User: The target is a DUF2383 domain-containing protein from Burkholderiaceae.

Target sequence: MTNAQGQIVGTLNHLIEVGKDGELSCTTGAREVHNPEIRAILTGTAESCRASVMELQALVTSLGAEPRDRGSMGGTLHRGWMEVLHVIAPHNDDAVLQLCERDEETAKREYQSALTRDMPPEIRAVVQRQYEGIQWHHDRIHAMRGMQIH

Starting nanobody, numbered sequentially: QVQLQESGGGLVQAGGSLRLSCTTSGFTNGFYIMSWFRQAPGEEREFVGEIIVVLGTTRYADSVKGRFTISRDNAKNTFYLQMNSLKTEDTAVYYCARRHGVITPGGKTVVIDPWGQGTQVTVSS

In silico complex, binder last:
């Protein structure tokens, strides 16, 4: 494996890790919220994360490399805190939305970072499209938080 | 539908050269590896070389390194295996095949399909 090949594989595997964290956080958040409209938004975000992860895993495999199949340890601790919040502050859907929004912001930053690196145009197009999807889901979560004031 | 067709095989004298072609149809992106294999009579199919299409990166089996080169045409629908300094032990049926990743709900899978039908290369002394 060349240095350039190893760098692109490393980048894609990091995005897979980020996506696995987002998928699990939004899945956990959807389980914990009481408002069905918020649950639907978080469920849709989790499904989008899962689809993006699967696409990247297929790409890494098609580059002759082993795709990452797990999230980070930090993501595991974060999901644990969401469960604690459910116990401590029942009916606190905004706290769940805030945690999911932070995860989407992290994913957005990591995709922006990846897009600053050299990569083949076909790969860049995949990453750019997934980045735009992250922005869309983030904006929906953010808008829903604004509606919680009223 | 995705299809591969090899051509360019034949009889050549040791020390000579030959170029095989692998023509693709139905391919919609560059997210795969195009691999060449060969099989001599009574032997298992053996790896010859490959190209990671989107990267352009090639690698070769030790037995052919420095003698064989994989390339692609400008229209991006044909791959070539340029075989130089041929030896009698290079005699085999040569195949091209696509290797790619498929992800299902049950997990990831490496798939090698399609395969070409093969082209005979015979190197005489």
């Amino acid at each position: 494996m060349t240095n350039a090949q190893g760098q692109i594989v490393g980048t894609l595997n990091h995005l897979i890790e980020v996506g696995k964290d987002g998928e699990l956080s939004c899945t956990t958040g959807a389980r914990e919220v009481h408002n069905p409209e918020i649950r639907a938004i978080l469920t849709g975000t989790a499904e989008s994360c899962r689809a993006s992860v699967m696409e990247l895993q297929a790409l890494v495999t098609s580059l002759g490399a082993e795709p990452r199949d797990r999230g980070s340890m930090g993501g595991t601790l974060h999901r644990g805190w969401m469960e604690v919040l459910h116990v401590i502050a029942p009916h606190n859907d905004d706290a769940v939305l805030q945690l999911c929004e932070r995860d989407e912001e992290t994913a957005k930053r990591e995709y922006q970072s990846a897009l600053t690196r050299d990569m083949p145009p076909e790969i860049r197009a995949v990453v750019q499209r997934q980045y735009e999807g992250i922005q869309w889901h983030h904006d929906r979560i953010h808008a829903m938080r604004g509606m919680q004031i009223h | 539908q995705v299809q591969l067709q090899e051509s360019g095989g034949g009889l050549v004298q040791a020390g000579g050269s030959l170029r095989l072609s692998c023509t693709t149809s139905g391919f919609t992106n560059g997210f795969y590896i195009m691999s060449w294999f060969r099989q001599a009579p009574g032997e298992e199919r053996e790896f010859v070389g490959e190209i990671i299409v989107v990267l352009g990166t090639t690698r070769y089996a030790d037995s052919v390194k420095g003698r064989f080169t994989i390339s692609r045409d400008n229209a991006k629908n044909t791959f070539y295996l340029q075989m130089n300094s041929l030896k009698t032990e290079d005699t085999a049926v040569y195949y091209c095949a696509r290797r790619h990743g498929v992800i299902t709900p049950g997990g990831k899978t490496v798939v090698i399909d399609p395969w070409g039908q093969g082209t005979q290369v015979t190197v005489s002394s």

All structures and binding effects here are computed, not measured.

Does p.Gly101Val with p.Pro105Leu impair this nanobody's binding?

Model: Yes, predicted binding is severely impaired, so the start remains the reference. In CDR3, Gly101 makes a backbone hydrogen bond to target Ser62, while Pro105 grazes target Arg50. The variant has no reliable pose. Valine may crowd that close backbone approach, but either substitution could be responsible.

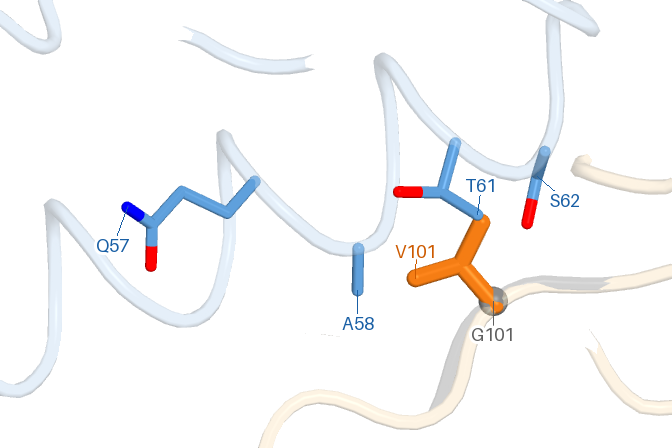
Here p.Gly101Val is overlaid on the earlier pose, with the old residue gray, the new orange, and target Gln57, Ala58, Thr61 and Ser62 blue. The close-ups each come from a single predicted structure, whose polar contacts are dashed; only those that persist from model to model count as bonds in the text.

User: Does p.Ile103Leu improve binding?

Model: No, it makes predicted binding much worse. Ile103 in CDR3 rests against Met54, Gln57 and Ala58 on a target helix, whereas the leucine design cannot be placed confidently. Both side chains are hydrophobic and equal in size, so shape probably matters.

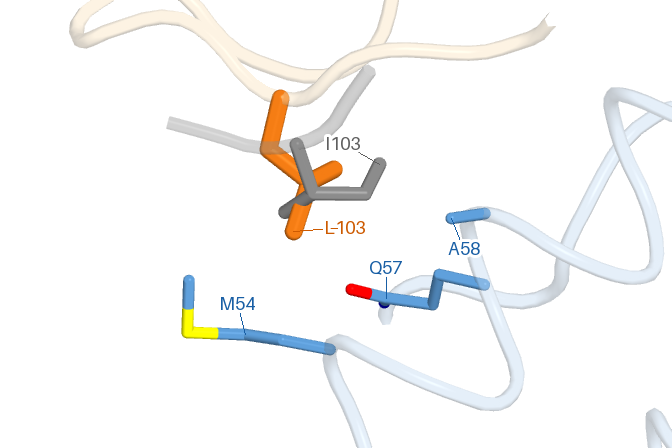
The p.Ile103Leu site is shown with target Met54, Gln57 and Ala58.

User: Summarise the binding consequence of p.Gly30Asn with p.Val110Ser.

Model: Predicted binding is enhanced, and this becomes the reference. In CDR1, glycine offers target Glu122 only a backbone hydrogen bond; asparagine, with its polar amide, both bonds and packs there. Binder position 110 skims target Thr61 either way. Elsewhere, binder Val54, Thr57 and Lys108 gain packing against target Glu122, Thr2 and Asp69, respectively, while binder Ile103 loses target Gln57 and Ala58. Asparagine seems the likelier contributor, though it is not tested alone.

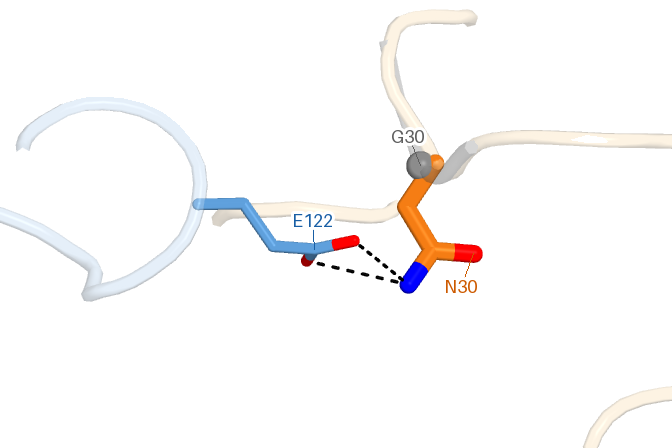
The p.Gly30Asn site appears beside target Glu122.

User: Compared with the reference, does p.Ile33Leu have improved binding?

Model: Yes, modelled binding improves, and the substitution is carried forward. This CDR1 residue keeps its contact with target Ser62 and adds Gly64, just past the helix. Leucine branches farther from the backbone, which may suit that surface.

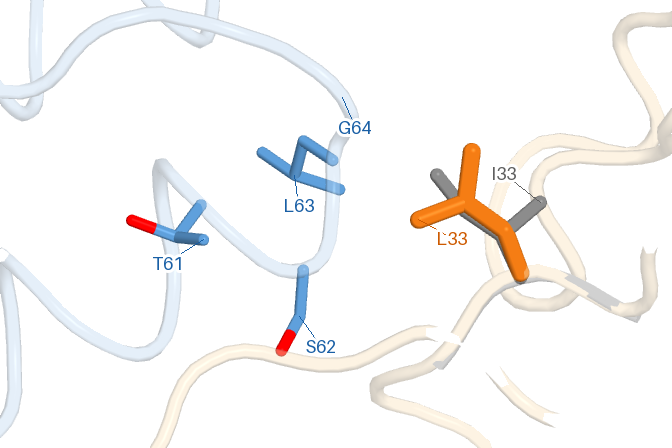
Target Thr61, Ser62, Leu63 and Gly64 are drawn around p.Ile33Leu.

User: Say whether p.Thr109Tyr with p.Ser110His hurts or helps binding.

Model: It hurts badly in the prediction. Both original CDR3 residues only brush target Thr61. Histidine now packs there, but tyrosine finds no lasting partner, and binder Ile103 loses a contact with target Glu55. The two bulky rings may shift the loop.

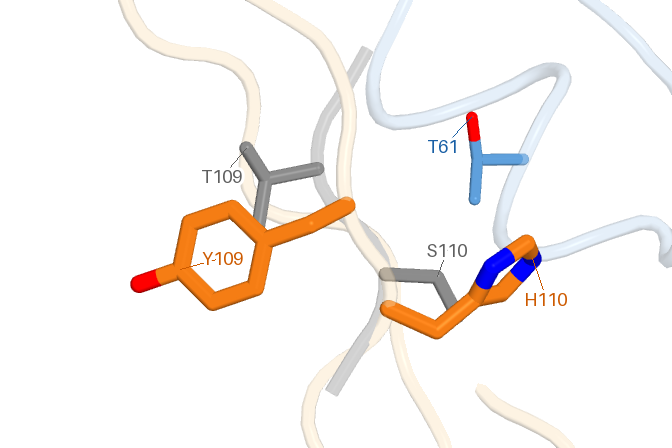
Both p.Thr109Tyr and p.Ser110His are shown with target Thr61.

User: Does p.Ile103His impair binding?

Model: Yes, computed binding is greatly impaired. The reference's isoleucine lies against target Met54 and Glu55. Histidine keeps the methionine contact and hydrogen bonds to its backbone but loses the glutamate, and binder Lys108 leaves target Pro67. Together with the leucine result, this suggests a specific fit for isoleucine that an extra hydrogen bond cannot replace.

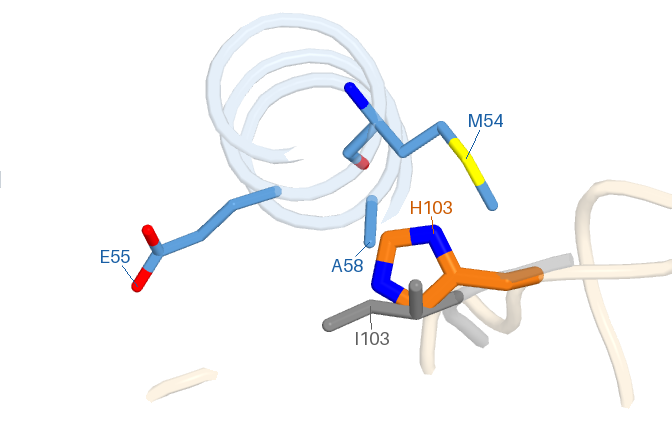
Target Met54, Glu55 and Ala58 accompany p.Ile103His.

User: Does p.Phe31Leu with p.Val54Tyr improve binding?

Model: No, predicted binding is far worse. Phe31 in CDR1 nestles against target Leu59, Glu122, Ile123 and Val126, with a backbone hydrogen bond to Ser62. Val54 in CDR2 meets target Pro120 and Glu122. No dependable pose emerges for the variant. Leucine may underfill the largely hydrophobic patch, or tyrosine may crowd its edge.

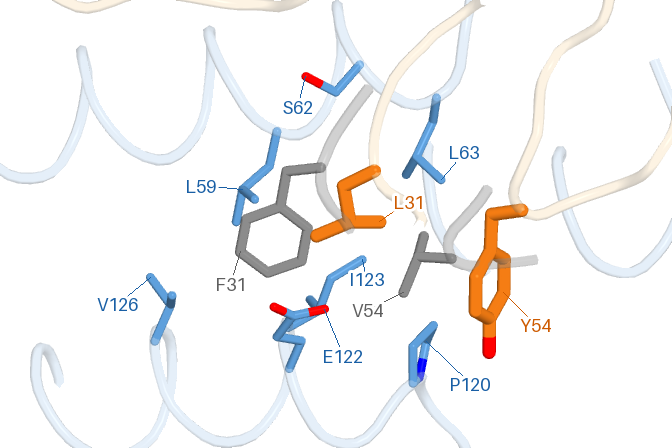
Both p.Phe31Leu and p.Val54Tyr appear with target residues including Leu59, Pro120, Glu122 and Ile123.

User: Summarise the binding consequence of p.Gly107Ser.

Model: Predicted binding is reduced. Gly107 in CDR3 scarcely reaches target Gln57, and serine makes no stable contact, although binder Ile103 regains target Ala58. These contacts do not explain the decline; the loop may need glycine's backbone freedom.

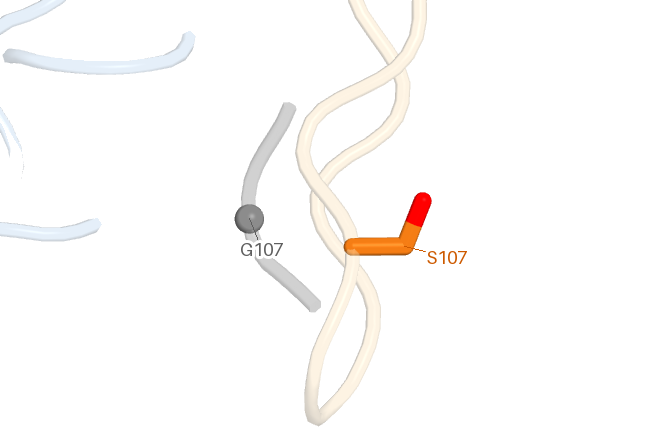
The p.Gly107Ser site is shown with the old binder overlaid on the new pose and no target residue near enough to draw.

User: Against the reference, does p.Gly107Leu with p.Lys108Asn have improved binding?

Model: No, modelled binding declines. Lys108 in CDR3 forms salt bridges with target Glu66 and Asp69 and packs against Pro67 and Asp69. Neutral asparagine exchanges these for target Gln57 alone, while leucine holds no steady contact. Losing either the charge pairing or the flexible glycine could be the cost.

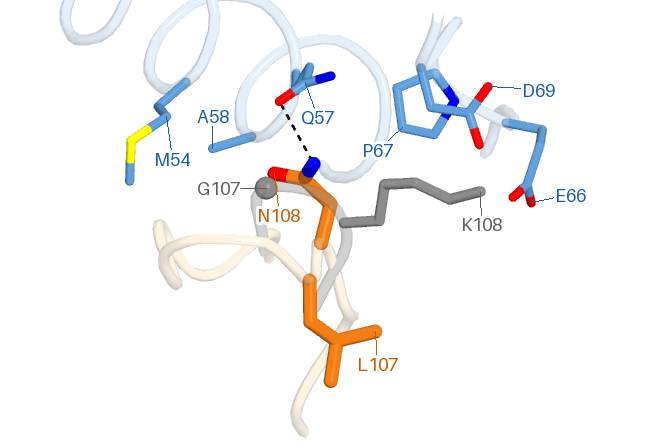
Both p.Gly107Leu and p.Lys108Asn appear with target residues including Gln57, Glu66, Pro67 and Asp69.

User: Say whether p.His100Thr with p.Thr104Trp hurts or helps.

Model: It is predicted to hurt greatly. In CDR3, His100 lightly touches target Thr61 and Ser62, and its replacement brushes only Thr61. Binder Thr104 grazes target Met54, while tryptophan has no consistent partner. Elsewhere, binder Phe31 and Gly101 both lose their backbone hydrogen bonds to target Ser62, and binder Ile103 loses target Glu55. Peripheral residues may therefore help position the central ones.

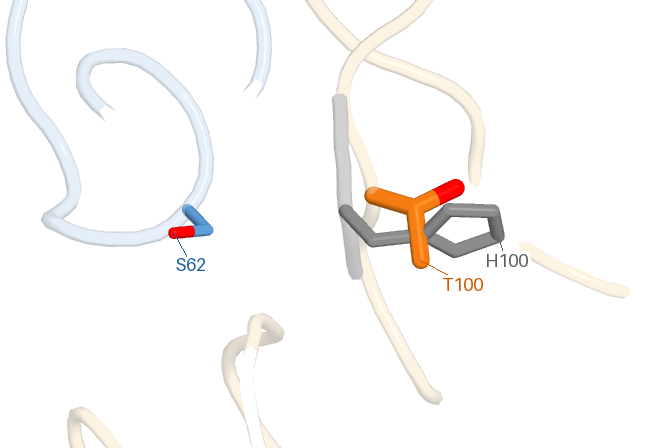
The p.His100Thr site is drawn with target Ser62.

User: Does p.Ile52Thr with p.Lys108Val improve binding, or is it a liability?

Model: It improves predicted binding and becomes the reference. Binder Val108 gives up lysine's salt bridges and settles against target Met54, Gln57 and Ala58. In CDR2, the smaller Thr52 keeps target Leu63 but loses Gln5. Binder Leu33 gains target Leu63, while binder Asn30 and Ile103 lose packing against target Glu122 and Glu55, respectively. Nonpolar cover on the helix may be worth more than salt bridges that compete with water, though neither substitution is tested alone.

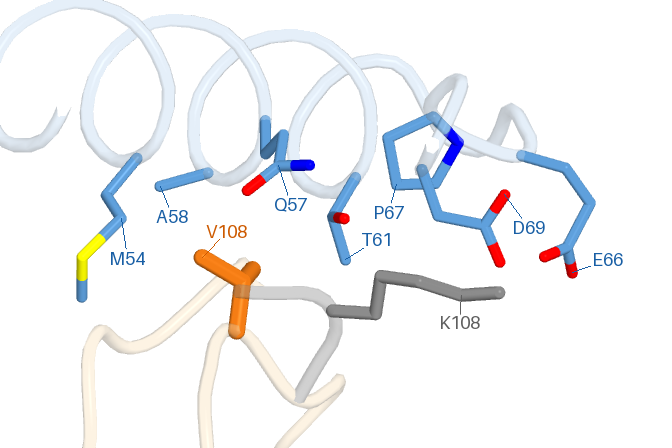
The p.Lys108Val site appears with target residues including Met54, Gln57, Ala58, Glu66 and Asp69.

User: Does p.Tyr32Gly with p.Leu33Tyr impair binding?

Model: Yes, predicted binding is heavily impaired. In CDR1, Leu33 lies across target Ser62, Leu63 and Gly64, while binder Tyr32 hardly touches target Ser62. The variant's placement is uncertain. Tyrosine may be too large for leucine's spot, or glycine may loosen the loop.

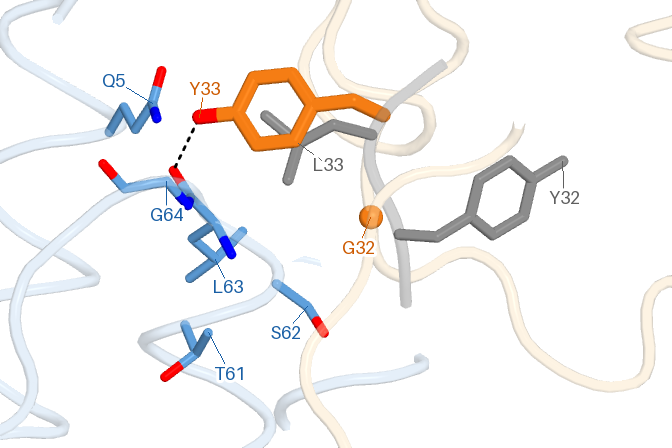
Both p.Tyr32Gly and p.Leu33Tyr are shown with target Gln5 and Thr61 through Gly64.

User: Does p.Val54Ala improve binding?

Model: No, it is predicted to be roughly neutral, so the reference keeps valine. Packing against target Pro120 and Glu122 gives way to glancing contact with Leu63 and Pro120. Binder Asn30 regains packing against target Glu122, which may offset the shorter side chain.

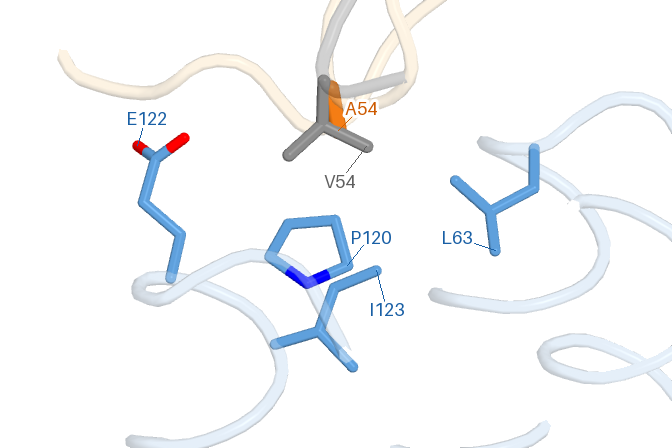
Target Leu63, Pro120, Glu122 and Ile123 are drawn around p.Val54Ala.

User: Summarise the binding consequence of p.Phe31Asp with p.Arg99Glu.

Model: Computed binding is sharply reduced, with no trustworthy pose. Aspartate replaces the ring covering target Leu59, Ile123 and Val126 with a negative charge, probably unwelcome on that nonpolar surface and beside Glu122. Arg99 in CDR3 only skims target Gly64, but reversing its charge could also contribute.

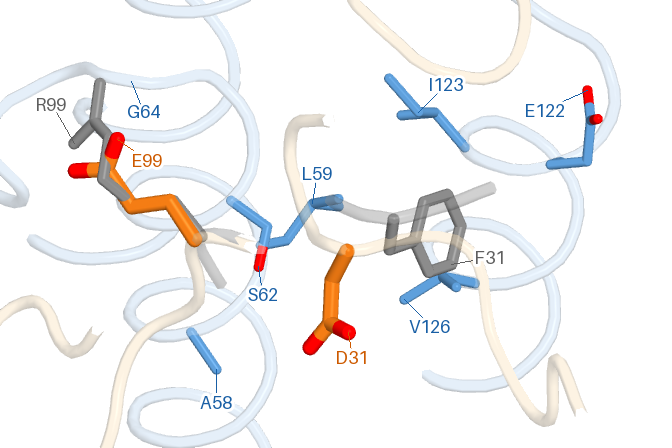
Both p.Phe31Asp and p.Arg99Glu are overlaid on the earlier pose, with target residues including Leu59, Gly64 and Glu122.

User: Compared with the reference, does p.Thr57Ser have improved binding?

Model: No, expected binding is on a par, and threonine stays. Serine preserves this CDR2 position's hydrogen bond to target Gln5 but loses packing against Thr2, while binder Asn30 again packs against target Glu122. Threonine's extra methyl group appears dispensable.

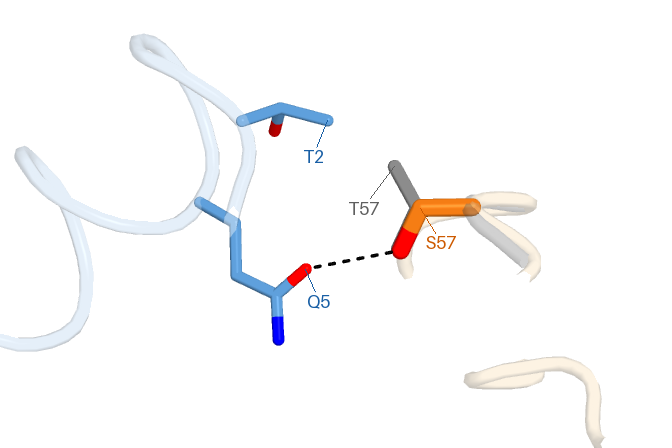
The p.Thr57Ser site appears with target Thr2 and Gln5.

User: Say whether p.Phe31Val with p.Leu33Lys hurts or helps.

Model: It hurts predicted binding severely, and no convincing pose results. Valine is probably too short to span the target patch from Leu59 to Val126, and lysine brings a charge where leucine meets target Leu63. Their effects cannot be separated.

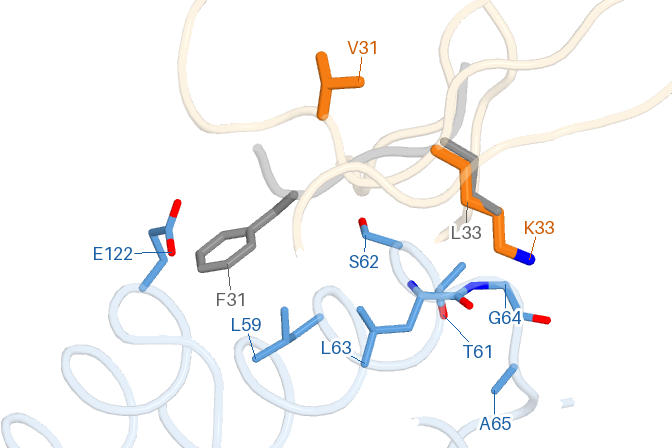
Both p.Phe31Val and p.Leu33Lys are overlaid on the earlier pose, with target residues including Leu59, Ser62, Leu63 and Glu122.

User: Does p.Phe31Pro with p.Ser110Gly improve binding, or is it a liability?

Model: It is a major predicted liability. Proline retains target Leu59 and Glu122 but loses Ile123, Val126 and the backbone hydrogen bond to Ser62. Target Glu122 also loses its hydrogen bond with binder Asn30 and its packing with binder Val54. Binder position 110 still grazes target Thr61, so proline's small, constrained ring is the likelier cause, though unproven.

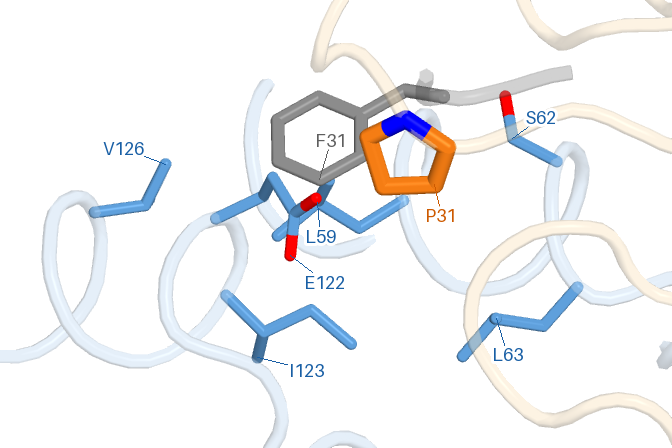
The p.Phe31Pro site appears with target residues including Leu59, Ser62, Glu122, Ile123 and Val126.

User: Which design ranks best overall?

Model: The design carrying p.Gly30Asn, p.Ile33Leu, p.Ile52Thr, p.Lys108Val and p.Val110Ser does. It has a confidently modelled interface and is predicted to bind far better than the start.

Its sequence: QVQLQESGGGLVQAGGSLRLSCTTSGFTNNFYLMSWFRQAPGEEREFVGEITVVLGTTRYADSVKGRFTISRDNAKNTFYLQMNSLKTEDTAVYYCARRHGVITPGGVTSVIDPWGQGTQVTVSS

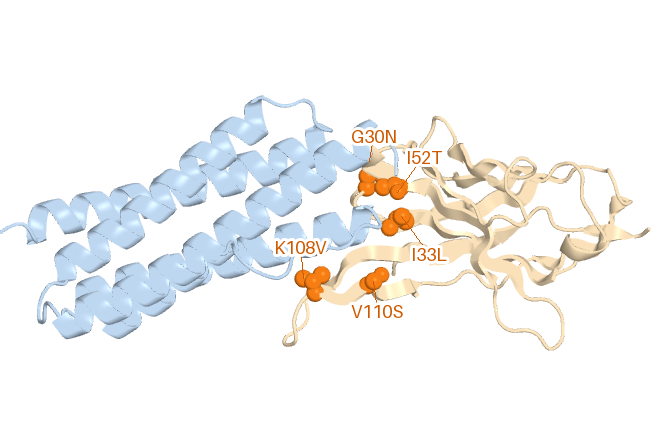
The whole complex shows the target in pale blue and the binder in pale orange, with side chains that differ from the start as orange spheres.

User: What does this target want from a binder?

Model: The predictions favor closely fitted hydrophobic side chains around backbone hydrogen bonds from binder Phe31 and Gly101 to target Ser62. In CDR1, that means Phe31's ring over target Leu59, Ile123 and Val126, and binder Leu33 across target Ser62 to Gly64. In CDR3, beta-branched Ile103 and Val108 cover the target helix around Met54, while Thr52 and Leu55 in CDR2 meet target Leu63. Polar binder residues complete the site, with Asn30 bonding to target Glu122, and threonine or serine at 57 to target Gln5. Binder position 54 accepts valine or alanine.

The predictions disfavor leucine or histidine at binder position 103 and replacing Gly107. On the evidence of paired substitutions only, they also argue against replacing Phe31 or Gly101, putting tyrosine or lysine at 33, and adding bulky rings along the margins of CDR3.